# Designing a minibinder for Salmonella enterica amidohydrolase

Our target is an amidohydrolase from Salmonella enterica: MPRNFTVSACQYIVTEINTFEDFITKVRILLNKSQGADVVIFPELFTIELFTLLKKWQERPISHLTLIDQFTDAYKQLFQQEAKERGQFIIAGSHLEQTGADRYENVAHIWGPDGEHYAHSKTHIFPAETGLVYSGRR

Our starting binder is: MKKLTKKELQFEVAKILIEDLLKFNFSGKPKDKEEYQAVLNALIKVEYLVNGEPNTPSVRKFRKKYSHLA

Computed backbone of the complex, before any changes:
């Protein structure tokens, strides 16, 4: 009997969190619910939740959102490990990360179970009032 | 005729989804017409890749479930 191809789109709700471990826990809960899917998808820019880990984050201008780049390595390690351990392809939404000197891009990532990785930078620039998204570059 | 392994198919589908859905928030449930169109277009491309045919039961079910957004 041919198998159905399934895509699980995770409903990640951005909330104030206290630690990076809180972010990990929320990711794992959704991945547990998505076990067995051929592809799992997290939302674009769901990692903006990590902004709430910055001291006095509510007082910061939105242009400081690029400071979530400090979590880039941990974010990548988490999803690479989860894809491997679960045997799944995971679209880890997208994350605002540094790609050059004073250059930040909204980068979407796929991790697969055998070390597969694909990255795609969004080409749209954030509206001026948000100040956050730059064109993807090669 | 090219034949993909299961993992190759999964990876190619994931690339379609990332490139076509990054324009919009991946909520899993479309909230407006733009998200509906993006998910529908991605689903159609996936059905072409997986089944060779865009008008599948899955596509028809998605259209019916979210017809209020069309």

Every structure and binding outcome here is predicted from a modeled interface, with nothing measured.

## The binder's helices and the first loop

We begin with S67K, in the binder's third helix, where Ser67 has no lasting contact with the target. Predicted affinity is essentially unchanged, so the starting design remains the baseline. The lysine finds no steady partner either, which probably explains the indifference.

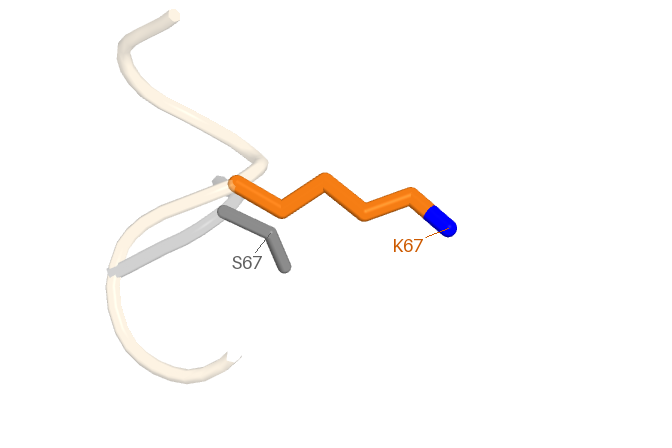
The S67K swap, with the old side chain gray and the new one orange; target residues, otherwise blue, are too distant to draw. Throughout, dashed lines are the polar contacts of just the one model drawn; only those that persist from model to model count as bonds in the text.

Next comes K6Y/L22N/F26L. The binder's Lys6 grazes target Asp38, its Leu22 rests on target Ala108 and makes a backbone hydrogen bond to Lys122, and its Phe26 leans on target Ile41. Predicted affinity decreases sharply, and no reliable bound arrangement emerges. Losing hydrophobic surface from the loop may contribute.

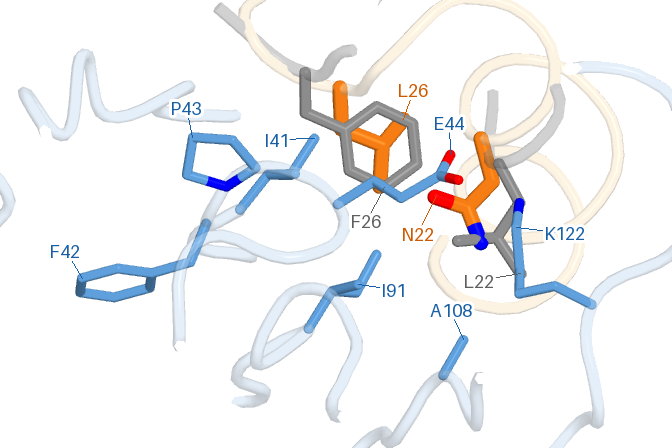
L22N/F26L near target Ile41, Ala108 and Lys122.

Q10W/F11I/E19N takes us along the first helix. Binder Gln10 hydrogen-bonds to target Asp38, binder Phe11 lies against target Phe89, Ile110, Glu116 and Tyr118, and binder Glu19 hydrogen-bonds to that tyrosine. The calculation strongly disfavors this round and cannot place the binder with confidence. An aromatic contact and two hydrogen bonds are at stake together, so we can't single out a cause.

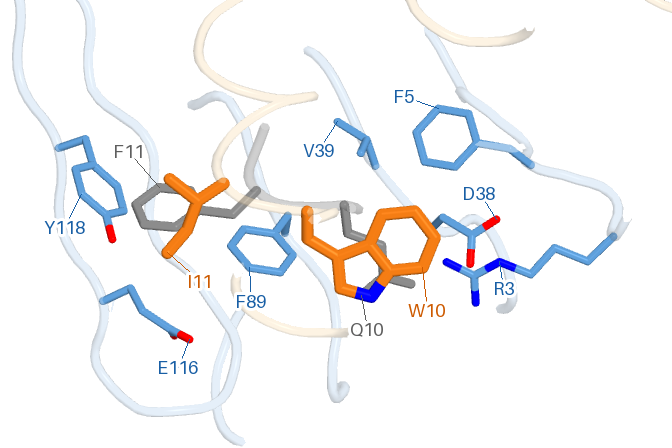
Q10W/F11I with target Phe5, Asp38, Phe89 and Tyr118.

In K6Y/F11S/L21W, the binder's peripheral Lys6 and well-packed Phe11 change along with Leu21, which has no steady contact. The result is a large decrease in predicted affinity. We get no trustworthy contacts, but serine seems too small and polar to cover the patch beneath the phenylalanine ring.

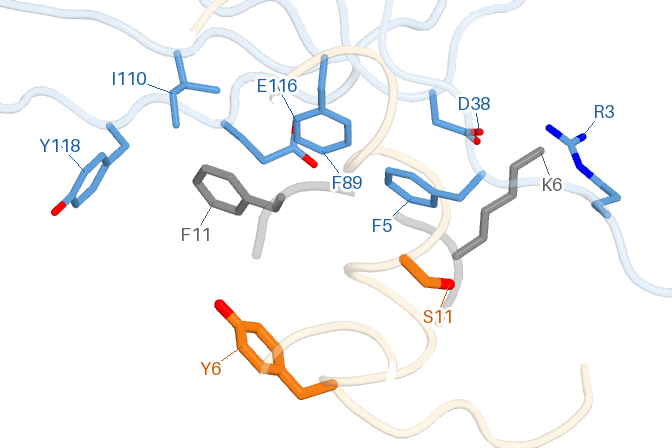
K6Y/F11S beside target Asp38, Phe89, Ile110 and Tyr118.

Now consider E19L/F26I/V46Y. Binder Glu19 touches target Tyr118 and His120, binder Phe26 meets target Ile41, and Val46, in the binder's second helix, has no regular partner. Predicted affinity decreases steeply. The binder's position becomes uncertain; leucine cannot make the glutamate's hydrogen bond, though either other swap could matter as much.

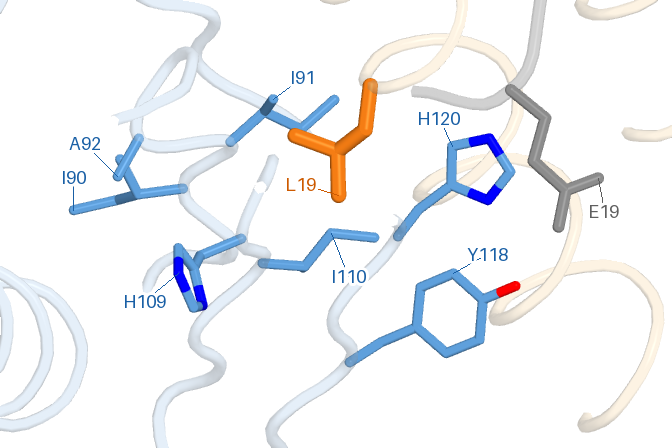
E19L near target Ile110, Tyr118 and His120.

## The face of the target's strands

With A14M/K15T/F26I we reach binder Ala14, which nestles against target Val39, Ile91 and Ile110. The binder's Lys15 lies along target Tyr118, and its Phe26 is on target Ile41. This combination is heavily disfavored by the calculation. There is no convincing complex to inspect, but methionine may be too long for the space that alanine occupies.

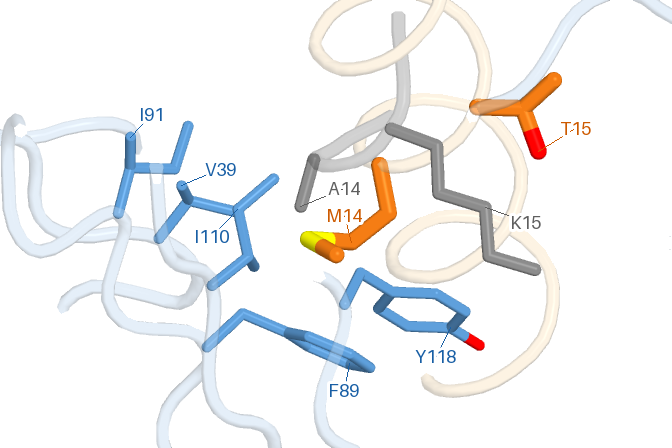
A14M/K15T against target Val39, Ile91, Ile110 and Tyr118.

K7R/A14M/E19L changes that same alanine, the glutamate bonded to target Tyr118, and binder Lys7, which forms a salt bridge with target Asp114. Predicted affinity decreases greatly, with no dependable placement. Arginine keeps the positive charge, so suspicion falls more naturally on the other two swaps.

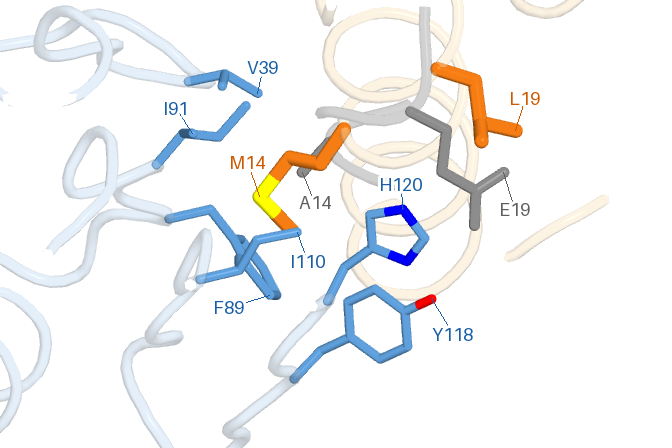
A14M/E19L with target Val39, Ile91, Tyr118 and His120.

What does F26M do alone, replacing the binder ring that rests on target Ile41? Predicted affinity decreases, and the bound geometry is left in doubt. Methionine is hydrophobic too, so the ring's shape or rigidity may be what counts.

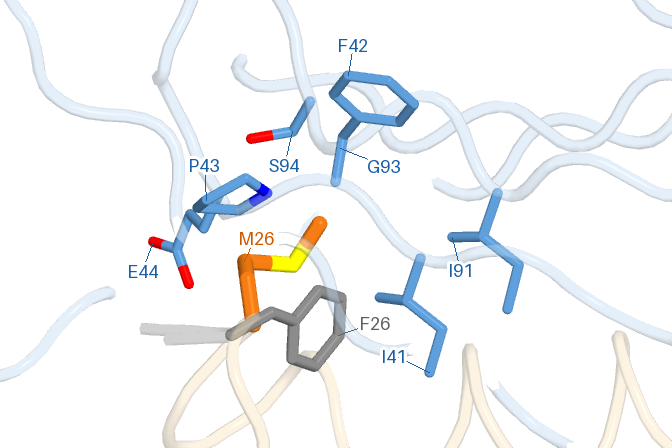
F26M near target Ile41, Phe42 and Pro43.

Take K15W/F24K/N25F. Binder Lys15 contacts target Tyr118, while the binder's Phe24 and Asn25 only skim the target around Glu44. The calculation disfavors it by a wide margin and settles on no clear arrangement. Those modest original contacts don't explain so large a loss.

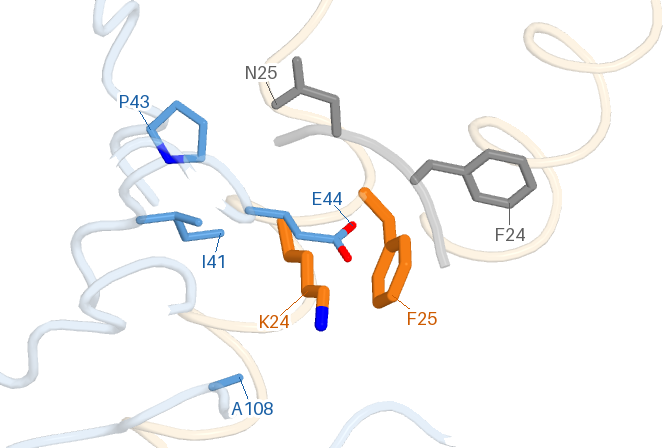
F24K/N25F beside target Ile41, Pro43 and Glu44.

F11R/L22R/V50Y replaces three hydrophobic binder residues: Phe11 on the patch around target Phe89, Leu22 on target Ala108, and Val50 on target Phe5. We see predicted affinity decrease sharply, so the starting design is still the baseline. New contacts can't be assigned, but every round replacing binder Phe11 has fared poorly, suggesting that its ring matters.

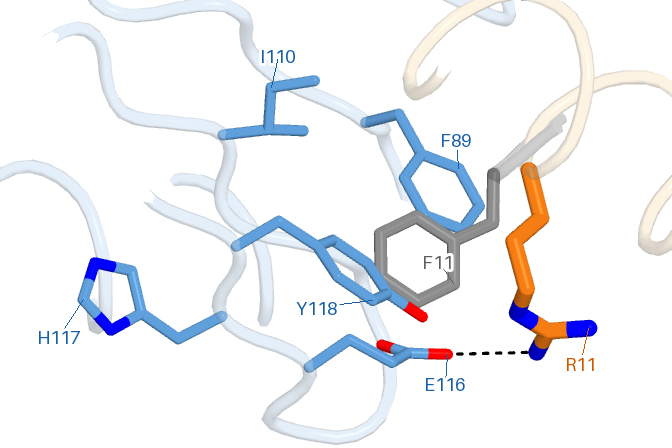
F11R with target Phe89, Ile110, Glu116 and Tyr118.

Now take Q10I/I18A/L22Q. Binder Gln10 touches target Phe5, Asp38 and Phe89; binder Ile18 presses on target Ile91, Ala108, His109, Ile110 and Tyr118; and binder Leu22 meets target Ala108 and Lys122. Predicted affinity increases greatly, and this becomes the baseline.

Binder Gln22 pairs backbone to backbone with target Glu44, and hydrogen-bonds to target Lys122 and the Gly93 backbone. Binder Ile10 stays against target Asp38 and Phe89, while binder Ala18 touches only target Ile91. Elsewhere, the binder's Val46 gains target Phe5, its Leu17 leaves target Ile91, and its Glu19 leaves target Tyr118 and His120. Perhaps the smaller alanine lets the helix resettle so that the loop can bond, although the three swaps share the credit.

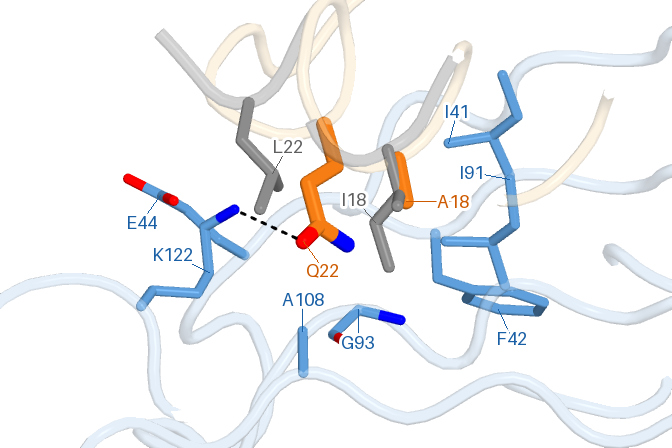
I18A/L22Q among target Glu44, Ile91, Gly93 and Lys122.

## The loop and the patch around target Phe5

From this baseline we try N25D/F26H/V50M. Binder Asn25 now sits against target Gln11, Tyr12 and Pro43, hydrogen-bonding to the tyrosine's backbone. Binder Phe26 brushes target Ala9, Cys10 and Gln11, and binder Val50 rests on target Phe5. The round is strongly disfavored by the calculation, and its contacts are unresolved. One possibility is that aspartate fails to replace asparagine as a hydrogen-bond donor.

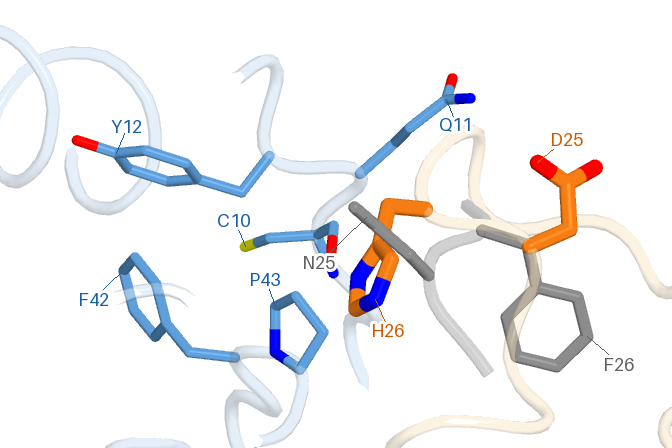
N25D/F26H near target Cys10, Gln11, Tyr12 and Pro43.

D32S changes binder Asp32, a loop residue with no persistent target contact. Predicted affinity increases, and the swap joins the baseline. Serine has no steady partner either, yet binder Leu9 and Ile10 pick up target Phe5 as binder Val46 releases it, and binder Val50 reaches target Arg3. The effect is presumably indirect; the contacts don't tell us how it arises.

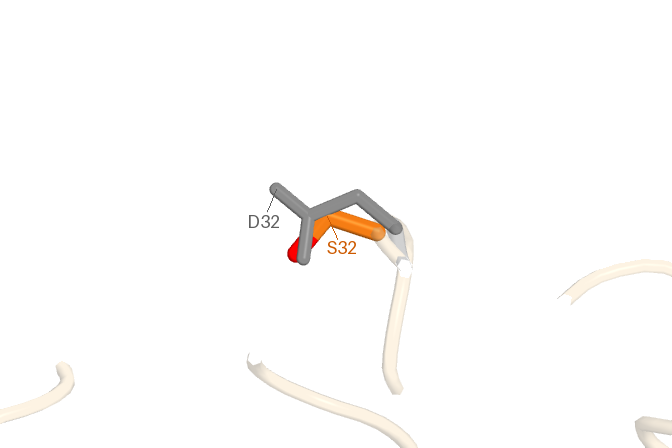
D32S, with no target residue near enough to draw.

Then comes I10K/Q22A/E53D. Binder Ile10 touches target Phe5, Asp38 and Phe89, binder Gln22 bonds to target Glu44, Gly93 and Lys122, and binder Glu53 has no stable contact. The calculation favors this round, and all three swaps enter the baseline.

Binder Lys10 keeps the same neighbors and adds a salt bridge to target Asp38, plausibly because lysine offers both a hydrocarbon stem and a charged tip. Binder Ala22 retains only the backbone bond to target Glu44, so the glutamine side chain appears dispensable here. The binder's Lys7 also gains a salt bridge to target Glu116, and its Ala18 reaches target Ile110. No swap's contribution is isolated.

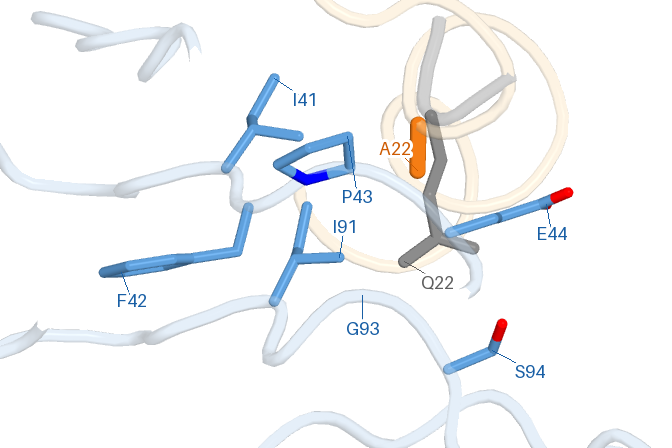
Q22A beside target Glu44, Ile91 and Gly93.

## The middle of the first helix

In K10I/L17F/A18E, we change the binder lysine paired with target Asp38, binder Leu17 on target Val7, Val39 and Ile41, and binder Ala18 on target Ile91 and Ile110. Predicted affinity decreases steeply, leaving no credible complex. A carboxylate facing two isoleucines is likely costly, as may be the bulkier phenylalanine and the missing salt bridge.

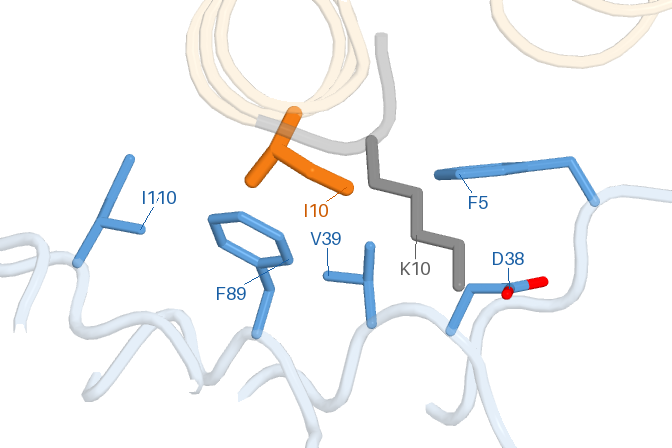
K10I with target Phe5, Asp38 and Phe89.

K10Q/A14M/F24R replaces that same lysine, binder Ala14 against target Val39, Ile91 and Ile110, and binder Phe24, which just reaches target Pro43. The calculation strongly disfavors it, and the baseline stands. The geometry is again uncertain. Every round containing A14M loses heavily, which fits crowding, though that swap never appears alone.

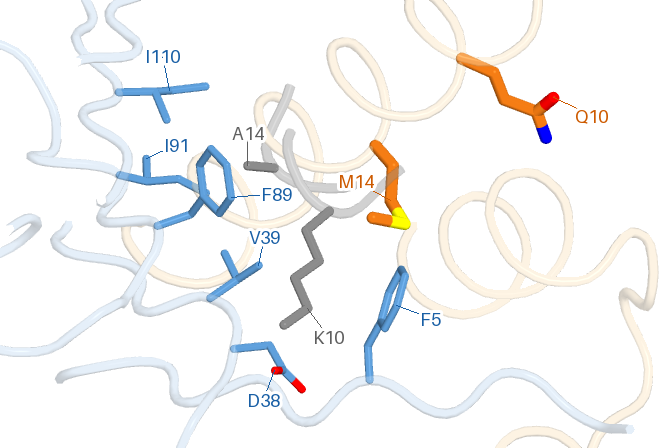
K10Q/A14M near target Asp38, Val39, Ile91 and Ile110.

## The interface as a whole

Our best design carries Q10K/I18A/L22A/D32S/E53D, and its predicted affinity is far above that of the start, with a confidently modeled interface.

Its sequence is: MKKLTKKELKFEVAKILAEDLAKFNFSGKPKSKEEYQAVLNALIKVEYLVNGDPNTPSVRKFRKKYSHLA

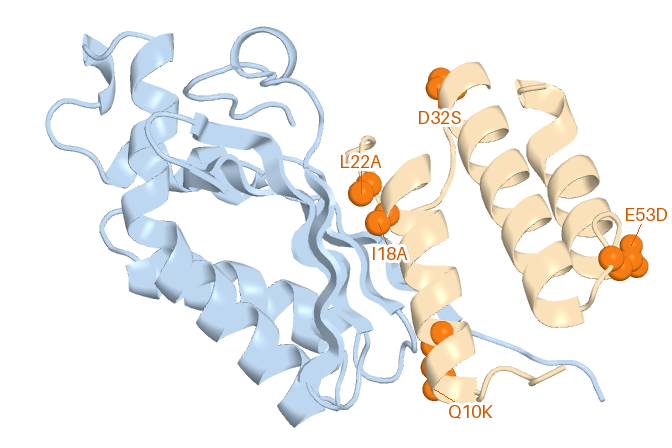
The final complex, with the target pale blue, the binder pale orange and side chains that differ from the start as orange spheres.

So what does this target want? The predictions favor a helix laid across its hydrophobic strands. On the binder, that means an aromatic ring at position 11, small side chains at 14 and 18 facing target Ile91 and Ile110, and leucines at 17 and 21 against target Ile41. The binder's aliphatic Leu9, Val13 and Val50 gather around target Phe5.

Around that core, they favor complementary charges: binder Lys7 with target Asp114 and Glu116, binder Lys10 with target Asp38, and binder Glu19 with target Lys122. The binder's loop holds the target's backbone through Ala22 and Asn25, and serine is preferred to aspartate at position 32 despite making no steady contact.

The predictions argue against replacing binder Phe26, light as its contacts can be. With less certainty, since these swaps come in groups, they also favor keeping the ring at binder position 11, avoiding bulk at 14, and keeping negative charge away from 18.